# Antibody recognition of a β-sheet surface on a DUF6504 protein

A site built mostly from β-strands poses a mixed chemical problem: a binder must cover exposed aromatic rings while satisfying the charges and backbone groups beside them. Here that site belonged to a bacterial DUF6504 domain-containing protein, and the binder was an antibody Fv. All structures and outcomes were computed, and none was tested experimentally.

Target sequence: MYQDMDEPVEVVALFEKHKMKPVRFRWNGRIYKISEVTGDWLTDIGNYKIHHYAVVDSSSNFFQLTYDERQTIWIISKIWVE

Starting Fv: VH: EVQLQQSGPELVQPGASVKISCKTSGYDINDYSMHWVKQSHGKSLEWIGGIYPEAGKSSYKQSFKDKATLTVDKSSSTAYMELNSLTSEDSAVYYCATSRFYYWGQGTLVTVSA VL: DILLTQSPAILSVSPGERVSFSCRASQSVDQALHWFQQRINGSPRLLIEYASKLASGIPSRFSGSGSGTDFTLTINSVESEDIADYYCQQAAMHPPTFGSGTKLEIK

Structure prediction before any mutation:
């Protein structure tokens, strides 16, 4: 099941062919290498976009990360817990 | 062009195992996850699990953790799913599909005889 | 797991009619909702991704709308080749899940 989170994270993102994708992030002192982005979509908050990324790391853990265009920050928004 | 070619139909006895193959072409099997989906007759599609390129690790739907085993042979660009301890409830069409389900194999019919 | 409920189970329409398929999610999936077509003896085929984006090679008579929990697939003018089962699928949350399906029949 997913747990909802709302915590800032540090993200390394790759810009390639006019698209952004996260490639690794640091959360709670630990570095997570992203092996695949399994989904990416946008939502609106007022006049701004929130970018969502469903990701899996190199140990098969699943996360949802968001990038807030207004605040220019990355958030870990969900973690999957068995 | 991306193509997923699955092995042919299987007729098996209860208690046996079956291993379905999914040969890929038109992309690098190491770049994207491979997923397996069950479709019982007259029923919806059910995600079984996925195998992810790094370390070849798999994630399974809870109900399939003791039923299915996913592997990949990188040298032959072929993904496999093994189903064990077959019962009549395992009779279905099984699909392989790429990440995000953009491309699908043709399906493999597994029939478990009573 | 996110449950996707499609209604009705069967749609029966005449050629040229406008038809809509409903998909309801048990919790919000934002715009991460896709639609697939499966013809008899065929594999699923992507029609709409991210609620409203028409997939490559799909005729413009297909369209999608919605966000959050309520989504609609629409065929403006049904053709005989559209006889198929239609499924929604969510990509917002692991594990991926598929809807219960709607069968389209032509009278």
């Amino acid at each position: 099941m997913y747990q909802d989170m709302d915590e800032p994270v540090e993200v390394v993102a790759l810009f390639e062919k006019h698209k952004m994708k996260p490639v690794r992030f640091r959360w709670n002192g630990r570095i997570y290498k992203i092996s695949e982005v399994t989904g990416d979509w946008l939502t609106d908050i007022g006049n701004y976009k929130i970018h969502h990324y469903a990701v899996v790391d190199s140990s098969s853990n699943f996360f949802q990360l968001t990038y807030d265009e207004r605040q220019t920050i990355w958030i870990i928004s969900k973690i999957w817990v068995e | 062009e991306v193509q997923l070619q699955q092995s042919g139909p299987e007729l098996v006895q209860p208690g046996a195992s079956v291993k379905i193959s999914c040969k890929t072409s038109g992309y690098d099997i190491n770049d994207y996850s491979m997923h397996w989906v069950k479709q019982s007759h007259g029923k919806s599609l059910e995600w079984i699990g996925g195998i992810y390129p790094e370390a070849g690790k798999s994630s399974y739907k809870q109900s399939f953790k003791d039923k299915a085993t996913l592997t990949v042979d990188k040298s032959s660009s072929t993904a496999y799913m093994e189903l064990n301890s077959l019962t009549s409830e395992d009779s279905a069409v099984y699909y392989c599909a790429t990440s995000r389900f953009y491309y699908w194999g043709q399906g493999t019919l597994v029939t478990v005889s009573a | 797991d996110i449950l996707l409920t499609q209604s009705p189970a069967i749609l029966s329409v005449s050629p040229g009619e406008r038809v809509s398929f409903s998909c309801r999610a048990s919790q919000s999936v934002d715009q991460a909702l896709h639609w697939f077509q499966q013809r008899i003896n065929g594999s699923p085929r992507l029609l709409i991704e991210y609620a409203s984006k028409l997939a490559s090679g799909i005729p413009s008579r297909f369209s999608g709308s919605g966000s959050g929990t309520d989504f609609t697939l629409t065929i403006n003018s049904v053709e005989s080749e559209d006889i198929a089962d239609y499924y929604c699928q969510q990509a917002a949350m692991h594990p991926p899940t598929f809807g219960s399906g709607t069968k389209l029949e032509i009278k």

The prefixes H: and L: mark the binder's heavy and light chains, and target residues carry no prefix. Numbering is sequential along each chain. Each trial was compared with the reference, the best design up to that point, and swaps were carried forward only where stated.

## CDR-L3 and the surrounding loops

In trial 1, the predicted affinity of the L:Ala92Ile variant declined. The alanine had rested against Trp41 and hydrogen-bonded to Gln64 through its backbone. The variant could not be placed reliably, leaving the isoleucine's contacts unknown.

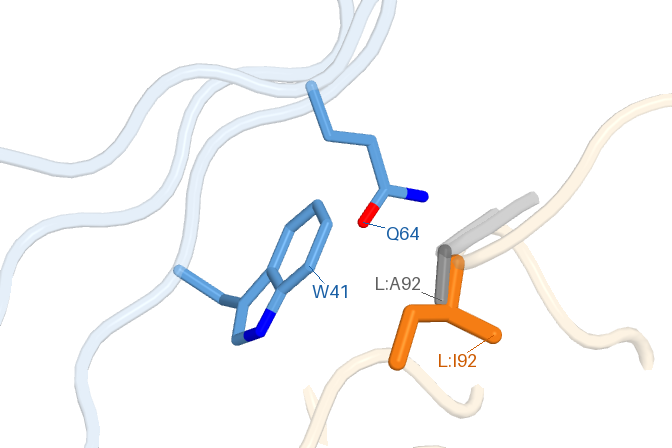
L:Ala92Ile beside Trp41 and Gln64, with the old side chain gray, the new one orange and target residues blue. These views use one predicted model apiece and draw its polar contacts as dashes; the text follows the consensus of the predictions, so the two can differ.

In trial 2, H:Ser58Ala appeared to improve modelled binding and entered the reference. The serine had only grazed Ser60, and the alanine made no persistent contact, so the contacts did not explain the gain.

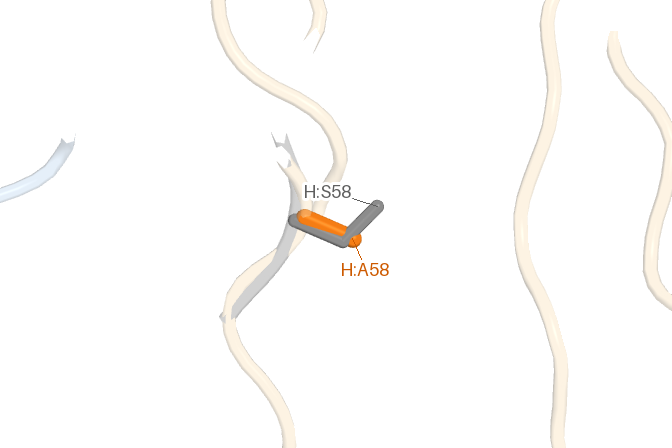
H:Ser58Ala, with no target residue near enough to draw.

Trial 3 combined H:Ser33Arg, H:Glu54Ser, L:Asp30Leu and L:Met93Leu, which for predicted binding were highly detrimental. The original residues had supplied hydrogen bonds to Glu36 and Trp41, a salt bridge to Lys33, and packing that included Tyr2 and Lys78. No dependable complex emerged, and no single swap could be blamed.

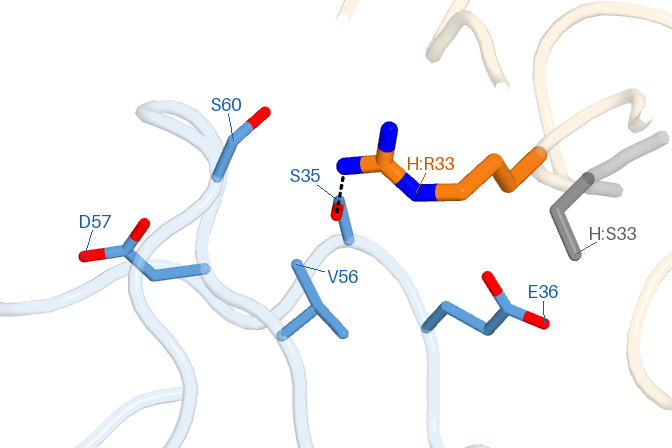
H:Ser33Arg with Ser35, Glu36, Val56, Asp57 and Ser60.

Relative to the reference, H:Arg100Phe, L:Asp30Ile, L:Ala32Arg and L:Ala92Asn (trial 4) greatly weakened the computed association. H:Arg100 had paired with Asp40 and bonded to the Val37 backbone, neither of which a phenyl ring can do. The light-chain swaps all altered residues touching Trp41. Either disturbance could have contributed, but the new binding geometry was uncertain.

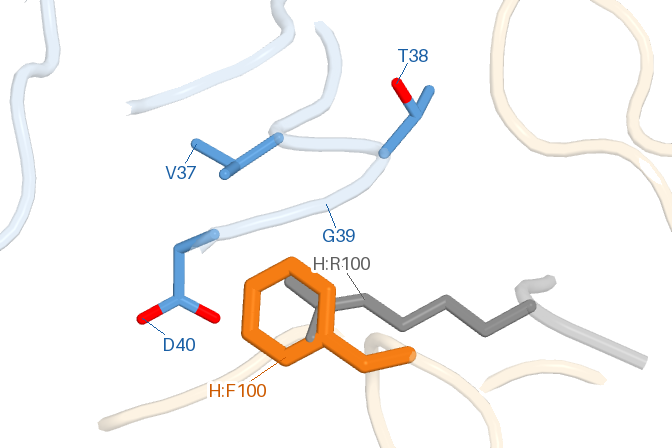
H:Arg100Phe with Val37, Thr38, Gly39 and Asp40.

Where H:Ser33Arg, H:Ser59Thr, L:Asp30Asn and L:Tyr50Arg were made (trial 5), predicted affinity fell. H:Arg33 formed a salt bridge to Glu36, L:Arg50 formed one to Asp40, and H:Thr59 bonded to Ser60. However, L:Arg50 lay near the like-charged Lys19, Trp41 lost its tyrosine packing and aspartate hydrogen bond, and the binder shifted. The new ion pairs apparently could not offset these changes.

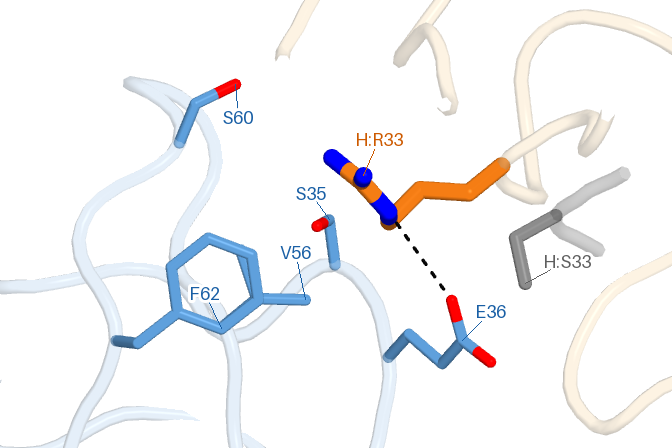
H:Ser33Arg with Ser35, Glu36, Val56, Ser60 and Phe62.

Trial 6 repeated L:Ala92Ile on the current reference, and the variant's modelled engagement likely faded. Isoleucine kept the Trp41 and Gln64 contacts, but neighbouring L:Met93 lost its packing against Lys78, suggesting that a branched side chain disturbed the loop.

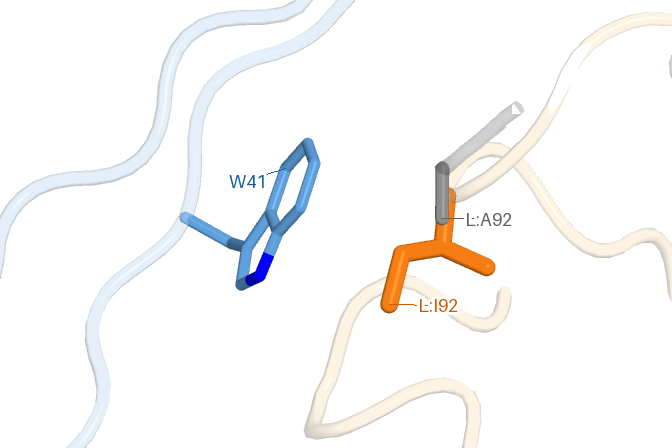
L:Ala92Ile beside Trp41.

## CDR-H2 near Lys33 and Ser35

For the H:Glu54Ser variant (trial 7), computed affinity dropped. A salt bridge to Lys33 gave way to glancing contact with Ser35 and Ser58, so the missing charge was the probable cause.

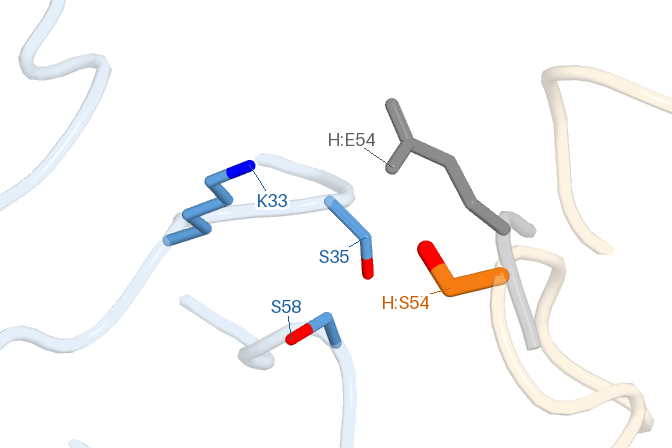
H:Glu54Ser with Lys33, Ser35 and Ser58.

In trial 8, H:Pro53Gly appeared to have essentially no effect on predicted binding, and proline stayed. Its backbone hydrogen bond to Ser35 seemed dispensable here, since glycine made no lasting contact.

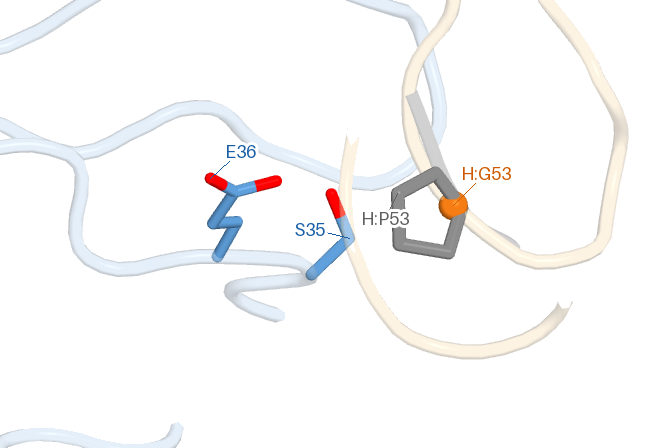
H:Pro53Gly with Ser35 and Glu36.

## Around Gly39 and Trp41

As far as modelled binding went, L:Ala91Ile (trial 9) was beneficial, and it was retained. Alanine had scarcely reached Gly39, Trp41 and Ala54, whereas isoleucine settled against Gly39. It plausibly filled space left open by glycine's lack of a side chain.

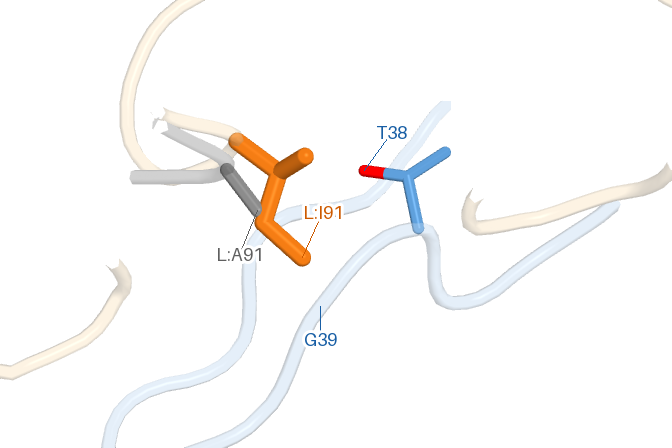
L:Ala91Ile with Thr38 and Gly39.

Relative to the reference, H:Tyr32His, H:Gly56Ser, L:Asp30Glu and L:Met93Ser (trial 10) strengthened the predicted association, and all were carried forward. H:Ser56 hydrogen-bonded to the Ser58 backbone, where glycine had made no stable contact. L:Ser93 exchanged packing against Tyr2 and Lys78 for a hydrogen bond to Lys78 and contact with Trp80. L:Glu30 kept the Trp41 hydrogen bond, while H:His32, like tyrosine, merely brushed Glu36. The new polar contacts may have helped, but no swap was isolated.

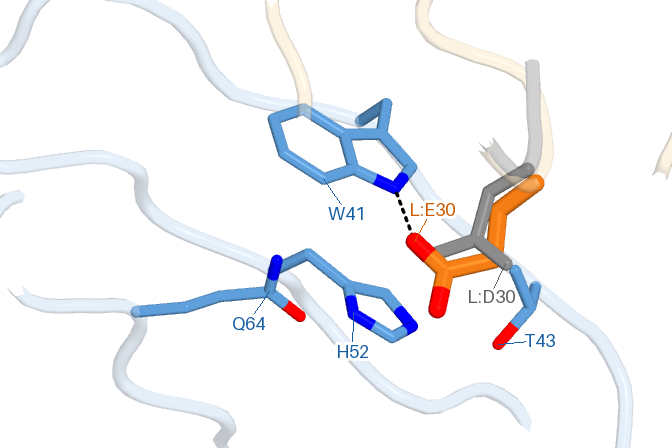
L:Asp30Glu with Trp41, Thr43, His52 and Gln64.

Where L:Ile91Tyr was made (trial 11), expected affinity fell sharply. Isoleucine had by then lain against Trp41, whereas tyrosine met Gly39, and CDR-H2 lost contacts with Glu36 and Ser58. The ring was perhaps too large to fit without unsettling the heavy chain.

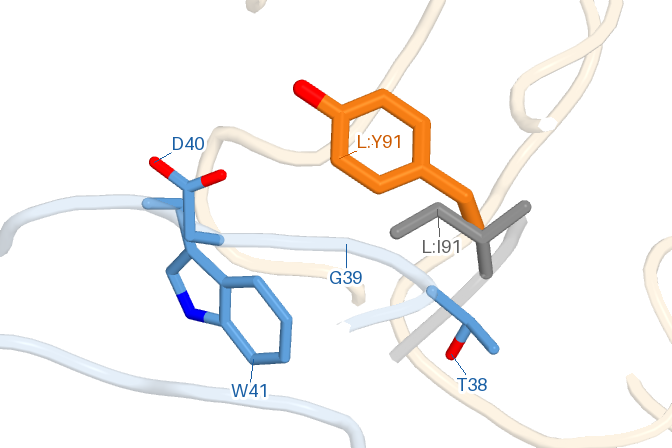
L:Ile91Tyr with Thr38, Gly39, Asp40 and Trp41.

## The heavy chain at Glu36 and Asp40

The H:Ser33Gly variant's computed engagement (trial 12) likely remained steady, and serine was kept. Glycine bonded to Glu36 through its backbone, and H:Ser99 also reached that residue, possibly compensating for the lost hydroxyl.

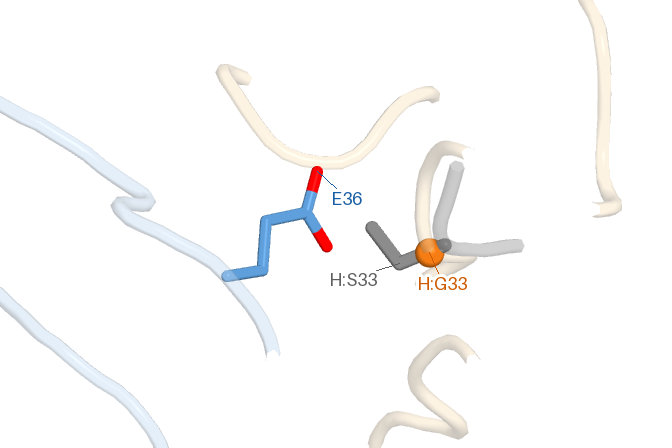
H:Ser33Gly beside Glu36.

For the H:Arg100Lys variant (trial 13), predicted affinity held about level, and arginine remained. Lysine preserved the Asp40 salt bridge without the Val37 hydrogen bond or Thr38 packing, implying that positive charge mattered most.

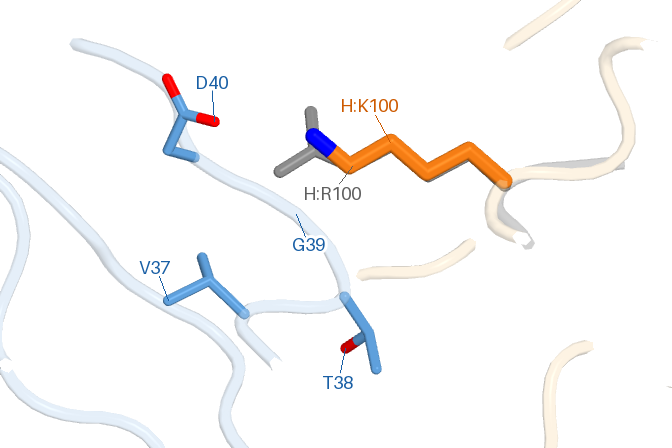
H:Arg100Lys with Val37, Thr38, Gly39 and Asp40.

## The light-chain loops and the CDR-H2 flank

In trial 14, H:Ala58Ser, L:Glu30His, L:Tyr50Asn and L:Ser93Tyr together appeared to impair modelled binding. L:His30 still bonded to Trp41, and L:Asn50 to the Asp40 backbone, but the packing of L:Tyr50 was gone. L:Tyr93 lay against Tyr2, Gln64 and Lys78 without the serine's hydrogen bond. H:Ser58 made no regular contact and reversed an earlier favorable swap, leaving several possible causes.

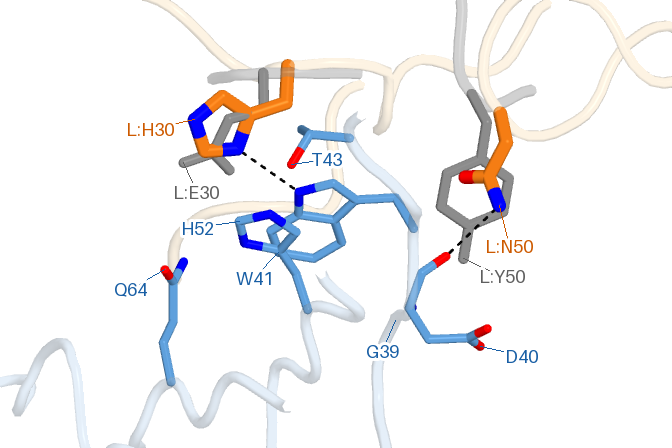
L:Glu30His and L:Tyr50Asn with target residues including Asp40, Trp41 and Thr43.

As far as predicted binding went, H:Pro53Thr (trial 15) was detrimental. Threonine lost proline's backbone bond to Ser35 and its packing against Glu36. Glycine had also lacked contacts yet was tolerated in an earlier reference, so threonine's branching or the changed surroundings may have mattered.

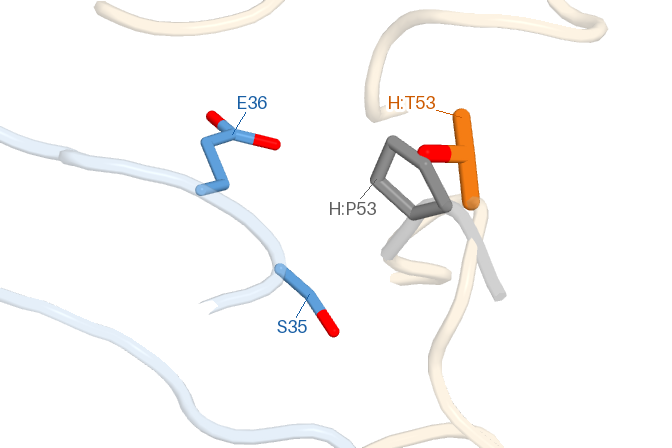
H:Pro53Thr with Ser35 and Glu36.

Relative to the reference, L:Ser93Tyr alone (trial 16) weakened the computed association. Packing against Tyr2 and Lys78 replaced the Lys78 hydrogen bond and Trp80 contact, while CDR-H2 lost contacts with Ser58, as in trial 14. The bulky ring may have altered how the whole Fv sat.

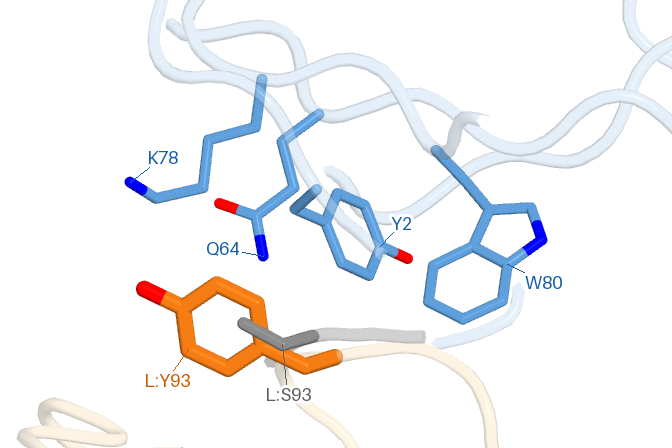
L:Ser93Tyr with Tyr2, Gln64, Lys78 and Trp80.

Where H:Ser56Glu, L:Ala32Ile, L:Tyr50Phe and L:Ile91Val were made (trial 17), predicted affinity dropped steeply. The swaps removed hydroxyls that had bonded to the Ser58 and Asp40 backbones and reshaped the surface around Trp41. No trustworthy arrangement was found, and these effects could not be separated.

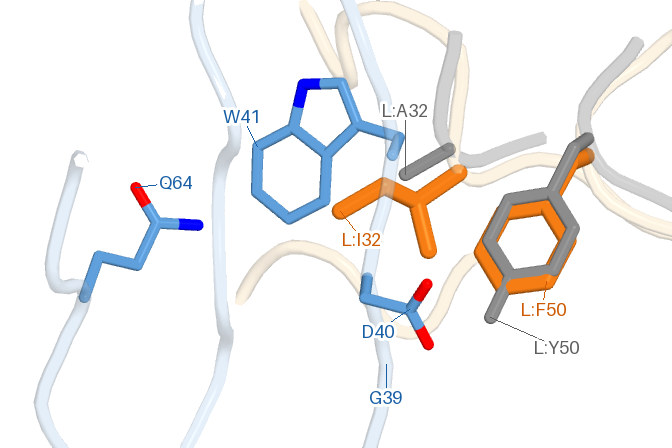
L:Tyr50Phe and L:Ala32Ile with Gly39, Asp40, Trp41 and Gln64.

The L:His94Leu variant's modelled engagement (trial 18) likely faded severely. Histidine had nestled against Phe62 and Trp80, with a backbone hydrogen bond to the latter. Leucine yielded no reliable placement, suggesting that a flat, polar ring suited this patch better than aliphatic bulk.

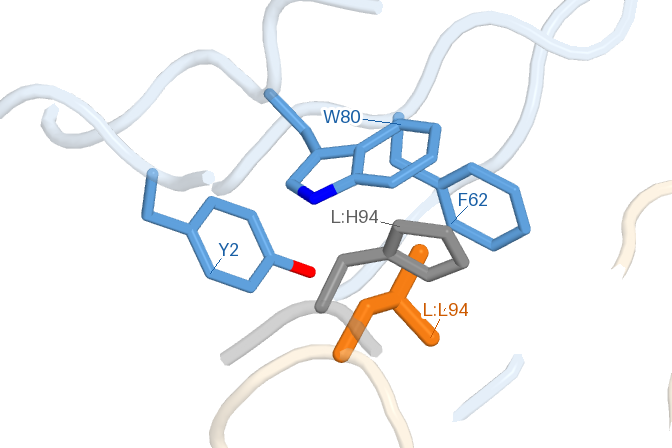
L:His94Leu with Tyr2, Phe62 and Trp80.

## The interface as a whole

The best design was that of trial 10, carrying H:Tyr32His, H:Gly56Ser, H:Ser58Ala, L:Asp30Glu, L:Ala91Ile and L:Met93Ser. Its predicted binding was far better than that of the starting Fv, although the interface was modelled with only moderate confidence.

Final Fv: VH: EVQLQQSGPELVQPGASVKISCKTSGYDINDHSMHWVKQSHGKSLEWIGGIYPEASKASYKQSFKDKATLTVDKSSSTAYMELNSLTSEDSAVYYCATSRFYYWGQGTLVTVSA VL: DILLTQSPAILSVSPGERVSFSCRASQSVEQALHWFQQRINGSPRLLIEYASKLASGIPSRFSGSGSGTDFTLTINSVESEDIADYYCQQIASHPPTFGSGTKLEIK

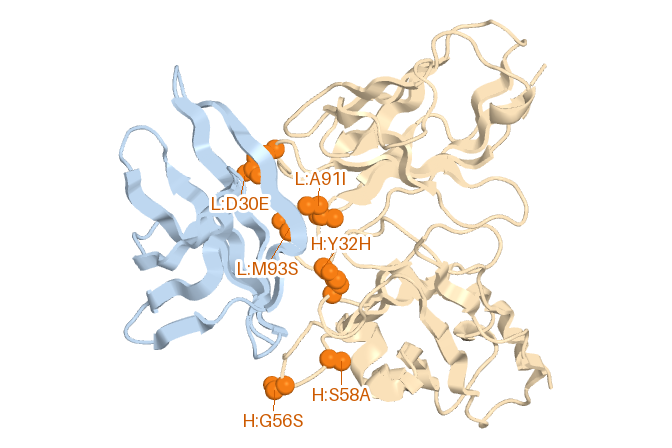
The final complex, with the target pale blue, the binder pale orange and side chains that differ from the start as orange spheres.

Around Trp41, the predictions favored a closely fitted light chain: medium aliphatic bulk at L:Ile91 and a small side chain at L:Ala92. L:Glu30, L:Ala32 and L:Tyr50 completed this surface, though their positions were varied only in combinations. Near Phe62, Lys78 and Trp80, the preference was for the ring of L:His94 beside the small, polar L:Ser93.

On the heavy chain, the predictions favored complementary charges: H:Glu54 opposite Lys33, and H:Arg100 or lysine opposite Asp40. H:Ser33 and H:Pro53 each tolerated glycine, and H:Ser56 offered a hydroxyl to the Ser58 backbone. H:Ala58 helped for no evident reason.

The models argued against tyrosine in place of L:Ile91 or L:Ser93, β-branched replacements for L:Ala92 or H:Pro53, leucine for L:His94, and removal of the H:Glu54 charge. Extra salt bridges brought no net predicted benefit when they came with a nearby like charge and lost Trp41 contacts.